Mutating a minibinder against a Bacteroidota response regulator

The target is a response regulator from Bacteroidota, possibly a single domain of it.

Target sequence: MNKPIYNLLLADDDEDDCIFFKEALDELSLPVNLVTVNDGVELMRFLDVNVLDNLPDILFLDLNMPRKNGYECLTEIKAVKELSGLPVVIFSTSLDSEIVNLMYEKGAVFYIRKPGDFAKLKKVIGEAFAKATVNNFKQPAREQFILQP

Starting binder sequence: MPKRSRRSARAELDEALQKLRELAEAVKDPEFRNNDARFEQAESQFDRYVFFIYHFPDIRALLSEADKEEIDALLREIKRAKRARR

The two are predicted to dock like this:
Amino acid sequence: MNKPIYNLLLADDDEDDCIFFKEALDELSLPVNLVTVNDGVELMRFLDVNVLDNLPDILFLDLNMPRKNGYECLTEIKAVKELSGLPVVIFSTSLDSEIVNLMYEKGAVFYIRKPGDFAKLKKVIGEAFAKATVNNFKQPAREQFILQP
Amino acid sequence: MPKRSRRSARAELDEALQKLRELAEAVKDPEFRNNDARFEQAESQFDRYVFFIYHFPDIRALLSEADKEEIDALLREIKRAKRARR
């Protein structure tokens, strides 16, 4: 039912964002291992290599990445049967309503606007993890899709 | 998100790419990028045009490798400008 350790994957090309994300997880003392990839091509390769045995429990996906952006990645993930069940949390700089609605329609679990300070980052990451684990990583109703600190 | 027009997918792609170039050029000006409202609007508009290009299959199918490299370079300009803000 619950796992002793969850495997989180972060896809984000911003080195500072990756560092802050890791620091937030460490301060929350969540039972997680974090792997990071820094562009969409690396992400899809990581998923392909691990698809049979070692898929992560949840992916935090930045939309603005080079070589292959987060929209392309989400579309490809949901098109591959073995990957389509991977829970995806969108982690983006904006709350454009059409983008948010489309990410929901594509099957993302949560949409998070990247917060501007570390305290808010910890709060939203903790909330996302707690809600995802309680709901077995299923997509919630649209009214609960956007998480804000 | 920008709305589709009756123009060809090529014309719509070219216009979207031109908008991305204009946004990346605008953020090079320190007065522009250090105005929080202007910079945030430019980021939002940039995101919307990138999404537009990749959302519609007929437009996306026209992207050359050179186009993708240009979009990546323009994104790097936006990110560089964000880090340079005071």
């Amino acid at each position: 039912m619950n796992k002793p350790i969850y495997n989180l994957l972060l896809a984000d090309d911003d080195e500072d964002d990756c560092i802050f994300f890791k620091e937030a997880l460490d301060e929350l003392s969540l039972p997680v291992n974090l792997v990071t990839v820094n562009d969409g091509v690396e992400l899809m390769r990581f998923l392909d290599v691990n698809v049979l045995d070692n898929l992560p429990d949840i992916l935090f996906l930045d939309l603005n990445m080079p070589r292959k952006n987060g929209y392309e990645c989400l579309t490809e993930i949901k098109a591959v049967k073995e990957l389509s069940g991977l829970p995806v949390v969108i982690f983006s700089t904006s709350l454009d309503s059409e983008i948010v609605n489309l990410m929901y329609e594509k099957g993302a679990v949560f949409y998070i606007r990247k917060p501007g300070d570390f305290a808010k980052l910890k709060k939203v990451i903790g909330e996302a993890f707690a809600k995802a684990t309680v709901n077995n990583f299923k997509q919630p109703a649209r009214e609960q899709f956007i998480l804000q600190p | 998100m920008p709305k589709r027009s009756r123009r060809s997918a090529r014309a719509e792609l070219d216009e979207a790419l031109q908008k991305l170039r204009e946004l990346a050029e605008a953020v090079k000006d320190p007065e522009f990028r250090n105005n929080d409202a202007r910079f945030e609007q430019a980021e939002s508009q940039f995101d919307r045009y990138v999404f537009f290009i990749y959302h519609f299959p007929d437009i996306r199918a026209l992207l050359s490798e050179a186009d993708k490299e240009e979009i990546d370079a323009l994104l790097r300009e936006i990110k560089r400008a964000k880090r340079a803000r005071r």

Every structure here, and every reported effect on binding, comes from computation rather than experiment.

1. The first mutant carries Phe51Met, in binder helix 3, where the phenylalanine packs against target Tyr71, Ile99 and Leu102. The mutation is predicted to strengthen binding, and the mutant becomes the parent sequence, the best design so far. Methionine keeps these contacts and adds target Glu98. A flexible side chain probably fits this hydrophobic patch better than a rigid ring.

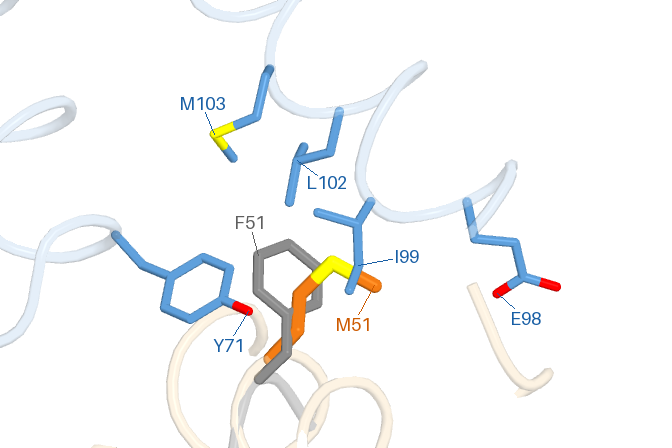
Phe51Met by target Tyr71, Glu98, Ile99, Leu102 and Met103, with the old side chain gray, the new one orange and target residues blue. Each close-up shows one of several predicted models, with close polar atoms joined by dashes; the text follows the consensus of the predictions, so the two can differ.

2. This mutant combines Pro2Phe, Glu40Gly and Met51Arg. Pro2 and Glu40 only graze target Glu98 and Arg113, respectively, while Met51 occupies the hydrophobic patch. From the model, it would seem that the mutations leave affinity far lower, so the parent sequence stays. No reliable pose emerges. Burying a charge at position 51 is a plausible cause, though the other mutations may contribute.

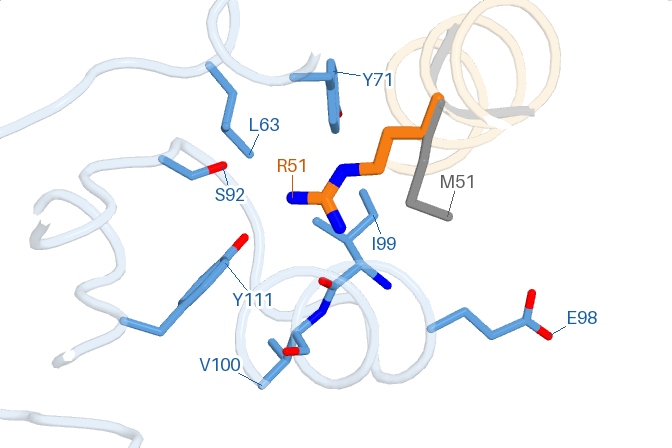
Met51Arg, laid onto the parent's pose, near target Tyr71, Glu98 and Ile99.

3. Next come Arg48Leu, Asp72Glu and Lys79Arg. Arg48 forms salt bridges with target Asp96 and Glu98. In binder helix 5, Asp72 packs on target Pro66 and hydrogen-bonds to the Arg67 backbone, while Lys79 pairs with target Asp13 and bonds to the Asn64 backbone. The mutations may render the binder far less potent in predicted binding, and are dropped. The model cannot place the binder with confidence. Leucine cannot form salt bridges, and the other changes alter side-chain reach, but their effects cannot be separated.

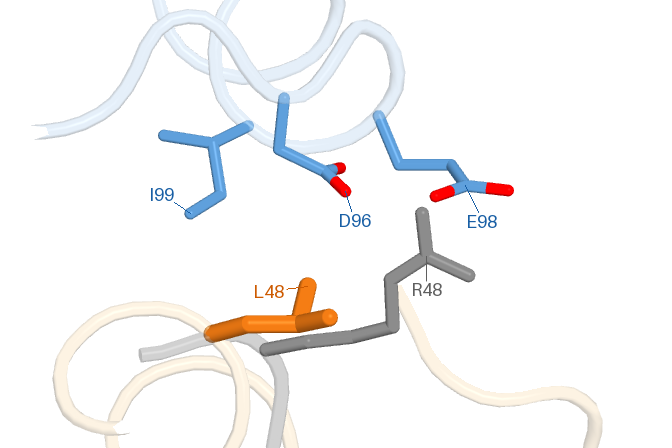
Arg48Leu beside target Asp96, Glu98 and Ile99.

4. His55Ser changes a helix 3 residue that rests against target Leu102. The His55Ser form is predicted to grip the target far less tightly, and histidine stays. There is no dependable pose, so the contacts offer no explanation.

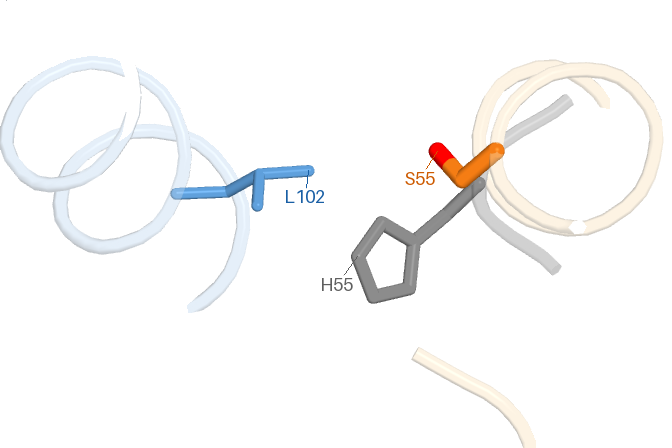
His55Ser beside target Leu102.

5. This mutant pairs Asp47Thr with Leu63Val. Asp47, in helix 3, hydrogen-bonds to target Asn64, and binder Leu63 lies in a loop without steady target contact. The pair strengthens predicted binding and enters the parent sequence. Thr47 keeps the hydrogen bond and adds packing on target Ile99, while Val63 makes no lasting contact. Binder Ser44 gains a hydrogen bond to target Ser94 and Arg48 reaches target Ile99, although Met51 loses target Glu98. Threonine, with both a hydroxyl and a methyl, may suit this partly polar site.

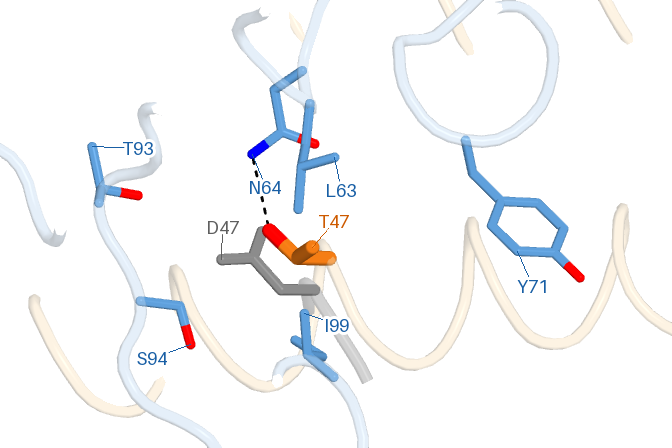
Asp47Thr near target Asn64, Thr93, Ser94 and Ile99.

6. Glu40Phe and Tyr54Arg both fall in helix 3. Glu40 now forms a salt bridge with target Arg113, and Tyr54 packs on target Glu72. Computed affinity would seem to end up much lower, and neither mutation is kept. Phe40 scarcely reaches target Arg113, while Arg54 packs on target Glu72 and forms a salt bridge with it. The lost charge pair, the lost ring or both may be responsible. A new salt bridge does not guarantee a gain.

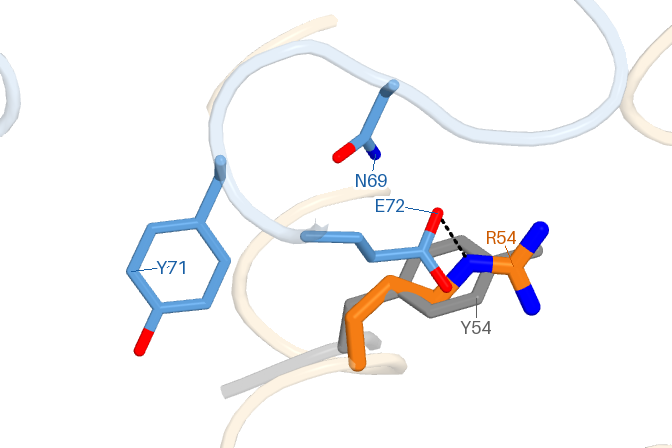
Tyr54Arg near target Asn69, Tyr71 and Glu72.

7. Thr47Asp restores the starting residue, replacing a threonine that bonds to target Asn64 and packs on Ile99. In the model, this may render the binder less potent than the parent sequence, which is retained. Aspartate keeps the bond but loses the packing, and binder Ser44 loses its bond to target Ser94. Because Val63 is still present, this comparison isolates the benefit of threonine, which probably lies in its nonpolar contact.

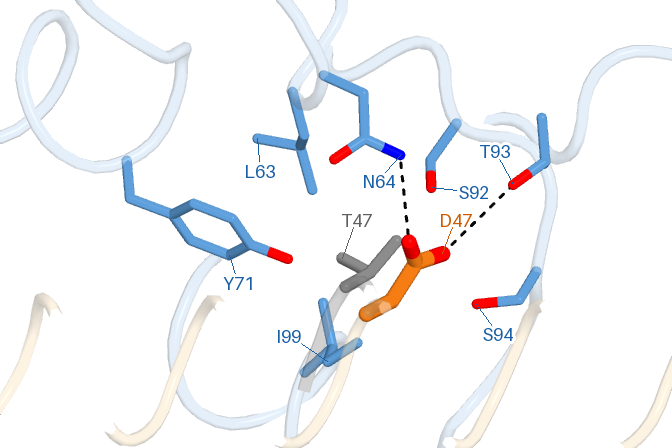
Thr47Asp near target Asn64, Thr93, Ser94 and Ile99.

8. Tyr54Phe removes the hydroxyl from the ring lying against target Glu72. This form is expected to grip the target more tightly and becomes the parent sequence. Phenylalanine makes the same contact, so the contacts do not explain the gain. Perhaps the ring does the useful work and the hydroxyl is costly to strip of water.

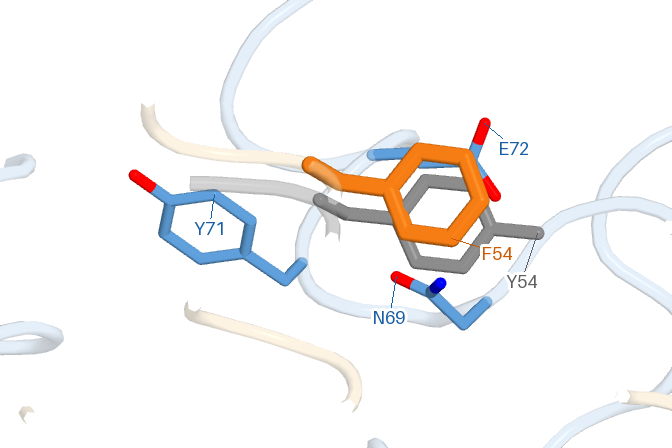
Tyr54Phe near target Asn69, Tyr71 and Glu72.

9. Here Thr47Asp joins Asp72Glu and Leu75Trp. Thr47 contacts target Asn64 and Ile99, Asp72 contacts target Pro66 and Arg67, and Leu75, in helix 5, packs on target Asn64 and Met65. The combination greatly weakens predicted binding and is set aside. No convincing pose is found. Thr47Asp is already unfavorable alone, and the larger residues at 72 and 75 may also crowd the target loop.

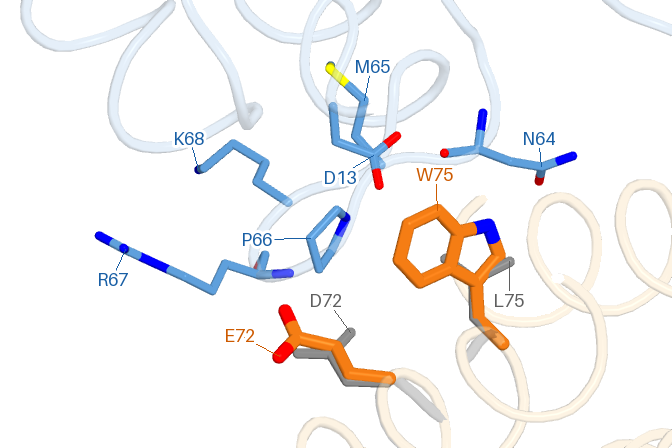
Leu75Trp and Asp72Glu, laid onto the parent's pose, along target Asn64, Met65, Pro66 and Arg67.

10. Lys79Thr replaces the lysine that pairs with target Asp13, packs on Asn64 and bonds to its backbone. It would seem that this leaves predicted affinity far lower, so lysine stays. The binder has no well-defined pose. Threonine is short and uncharged, and presumably cannot replace these interactions.

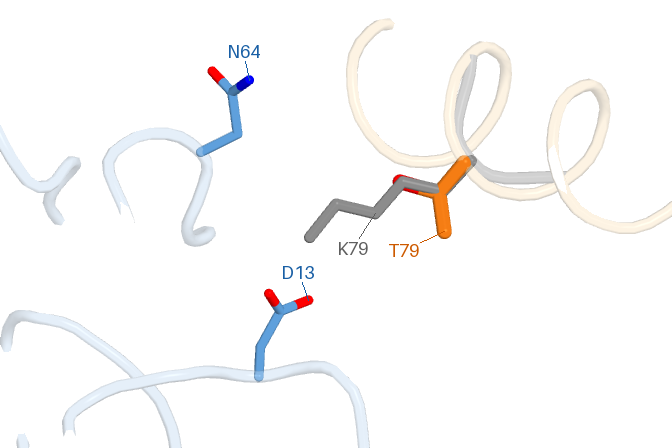
Lys79Thr, laid onto the parent's pose, by target Asp13 and Asn64.

11. This mutant carries Met1Ile, Arg48Asn and Lys79Phe. Met1 bonds through its backbone to target Glu98 and packs on Leu102. Arg48 pairs with target Asp96 and Glu98 and touches Ile99, while Lys79 holds target Asp13 and Asn64. The mutations may make the modelled binder much less potent, and none is carried forward. The pose changes: Ile1 meets target Asn69, Phe79 meets target Glu105, and Asn48 has no stable partner. Losing both positive charges probably unseats the original arrangement.

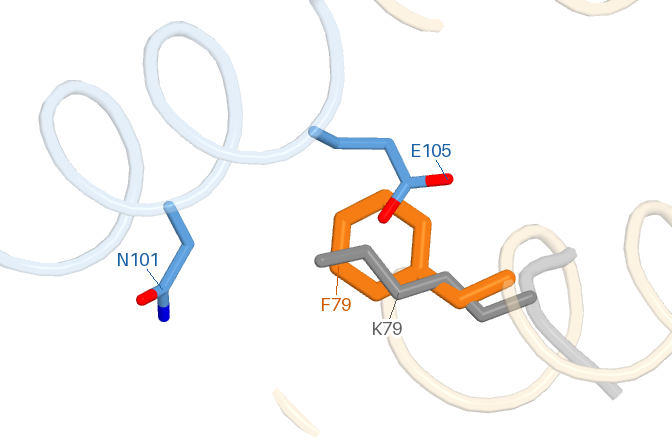
Lys79Phe near target Asn101 and Glu105, with the parent binder laid onto the mutant's pose.

12. Lys68Arg changes a binder helix 5 residue with no persistent target contact. The Lys68Arg form grips the target more tightly in the prediction and becomes the parent sequence. Arginine bonds to the backbone of target Arg67 and forms a salt bridge with target Glu72, while binder Arg48 gains packing on target Glu98. The long reach and broad guanidinium group of Arg68 likely let it engage both partners.

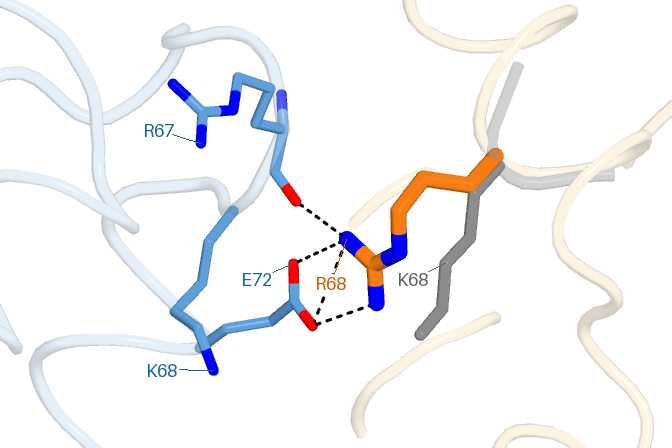
Lys68Arg near target Arg67, Lys68 and Glu72.

13. His55Ser returns in the current background, where the histidine packs on and hydrogen-bonds to target Tyr71. It leaves predicted binding about unchanged, and the parent sequence stays. Serine loses the bond but touches target Tyr71 and Leu102. Binder Glu43, Arg60 and Arg68 gain contacts, while Ser44, Arg48 and Met51 lose some. The contrast with mutant 4 suggests that the intervening mutations make the interface less dependent on histidine.

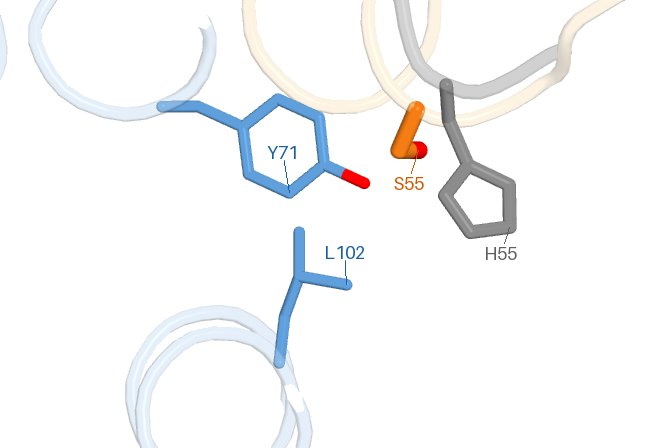
His55Ser beside target Tyr71 and Leu102.

14. Leu75Val shortens the side chain that packs on target Asn64 and Met65. The calculation would seem to leave affinity far lower, and leucine is kept. Valine touches Asn64 but not Met65, and binder Arg48 loses packing on target Glu98. Added contacts from binder Glu43, Arg68 and Lys79 do not compensate. Valine probably leaves a gap, and its branching is also less favorable in a helix.

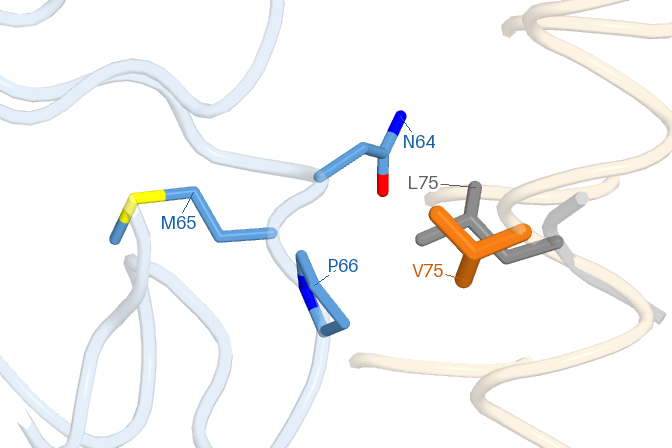
Leu75Val near target Asn64, Met65 and Pro66.

15. This mutant combines Met1Asn, Arg48Lys and Ala84Gly. Met1 contacts target Glu98 and Leu102, Arg48 engages target Asp96, Glu98 and Ile99, and Ala84, in helix 5, has no steady partner. The mutations may leave the binder about equally potent in predicted binding, and are not adopted. Lys48 preserves the salt bridges and packing, Asn1 merely brushes target Glu105, and Gly84 stays off the interface. Either long, positive residue appears to serve at 48, and the Met1 contacts seem dispensable.

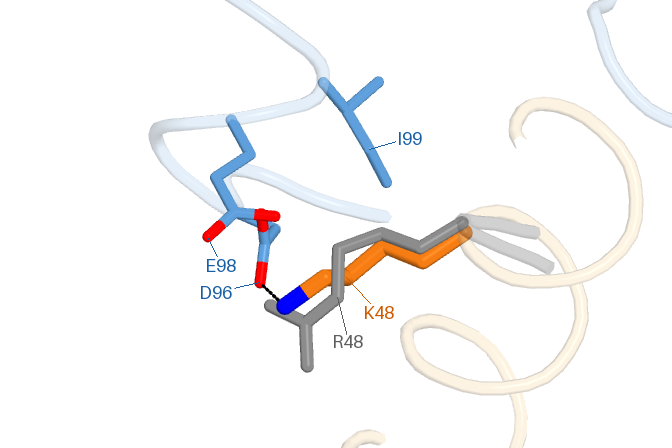
Arg48Lys beside target Asp96, Glu98 and Ile99.

16. Ser44Thr, Arg48Lys and Met51Leu all lie in helix 3. Ser44 bonds to target Ser94 and packs on Asp96. Arg48 engages target Asp96, Glu98 and Ile99, and Met51 contacts target Tyr71, Ile99, Leu102 and Met103. This form is predicted to grip the target more tightly, and all three mutations are kept. Thr44 adds packing on target Ser94, while Lys48 and Leu51 retain their predecessors' partners. The added methyl or a snugger leucine could help, but no mutation can be credited individually.

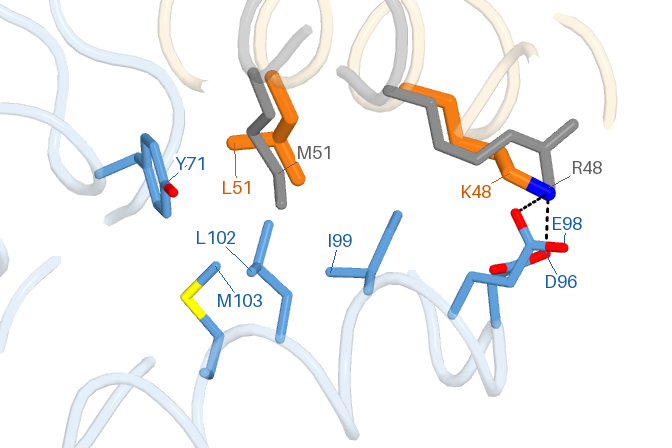
Met51Leu and Arg48Lys near target Tyr71, Asp96, Glu98, Ile99, Leu102 and Met103.

Mutant 16 is the best design overall, with a confidently modelled interface and far stronger predicted binding than the start. It carries Ser44Thr, Asp47Thr, Arg48Lys, Phe51Leu, Tyr54Phe, Leu63Val and Lys68Arg.

Final binder sequence: MPKRSRRSARAELDEALQKLRELAEAVKDPEFRNNDARFEQAETQFTKYVLFIFHFPDIRALVSEADREEIDALLREIKRAKRARR

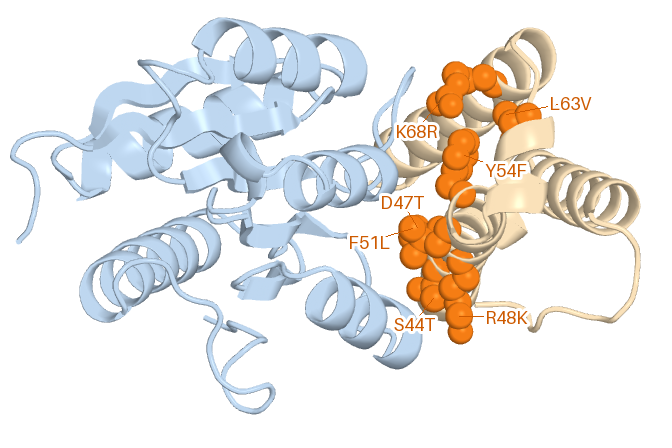
The final complex, with the target pale blue, the binder pale orange and side chains that differ from the start as orange spheres.

The predictions favor an interface carried by binder helices 3 and 5. In helix 3, they favor leucine or methionine at 51 against target Tyr71, Ile99, Leu102 and Met103, and phenylalanine at 54 against target Glu72. Threonine suits 47, bonding to target Asn64 while packing on Ile99, and a small hydroxyl residue at 44 meets target Ser94. Position 48 suits lysine or arginine facing target Asp96 and Glu98. The best design also retains Glu40 opposite target Arg113, and His55 on target Tyr71, whose importance depends on the background.

In helix 5, the predictions favor Arg68 for target Glu72 and the Arg67 backbone, Leu75 for target Asn64 and Met65, and Lys79 for target Asp13 and the Asn64 backbone, with Asp72 retained beside target Pro66 and Arg67. They disfavor aspartate at 47, valine at 75 and threonine at 79. Arginine at 51 or 54, neutral residues at 40 or 48, glutamate at 72, tryptophan at 75, and arginine or phenylalanine at 79 also warrant caution, though these appear only in unfavorable combinations and their individual effects are unknown.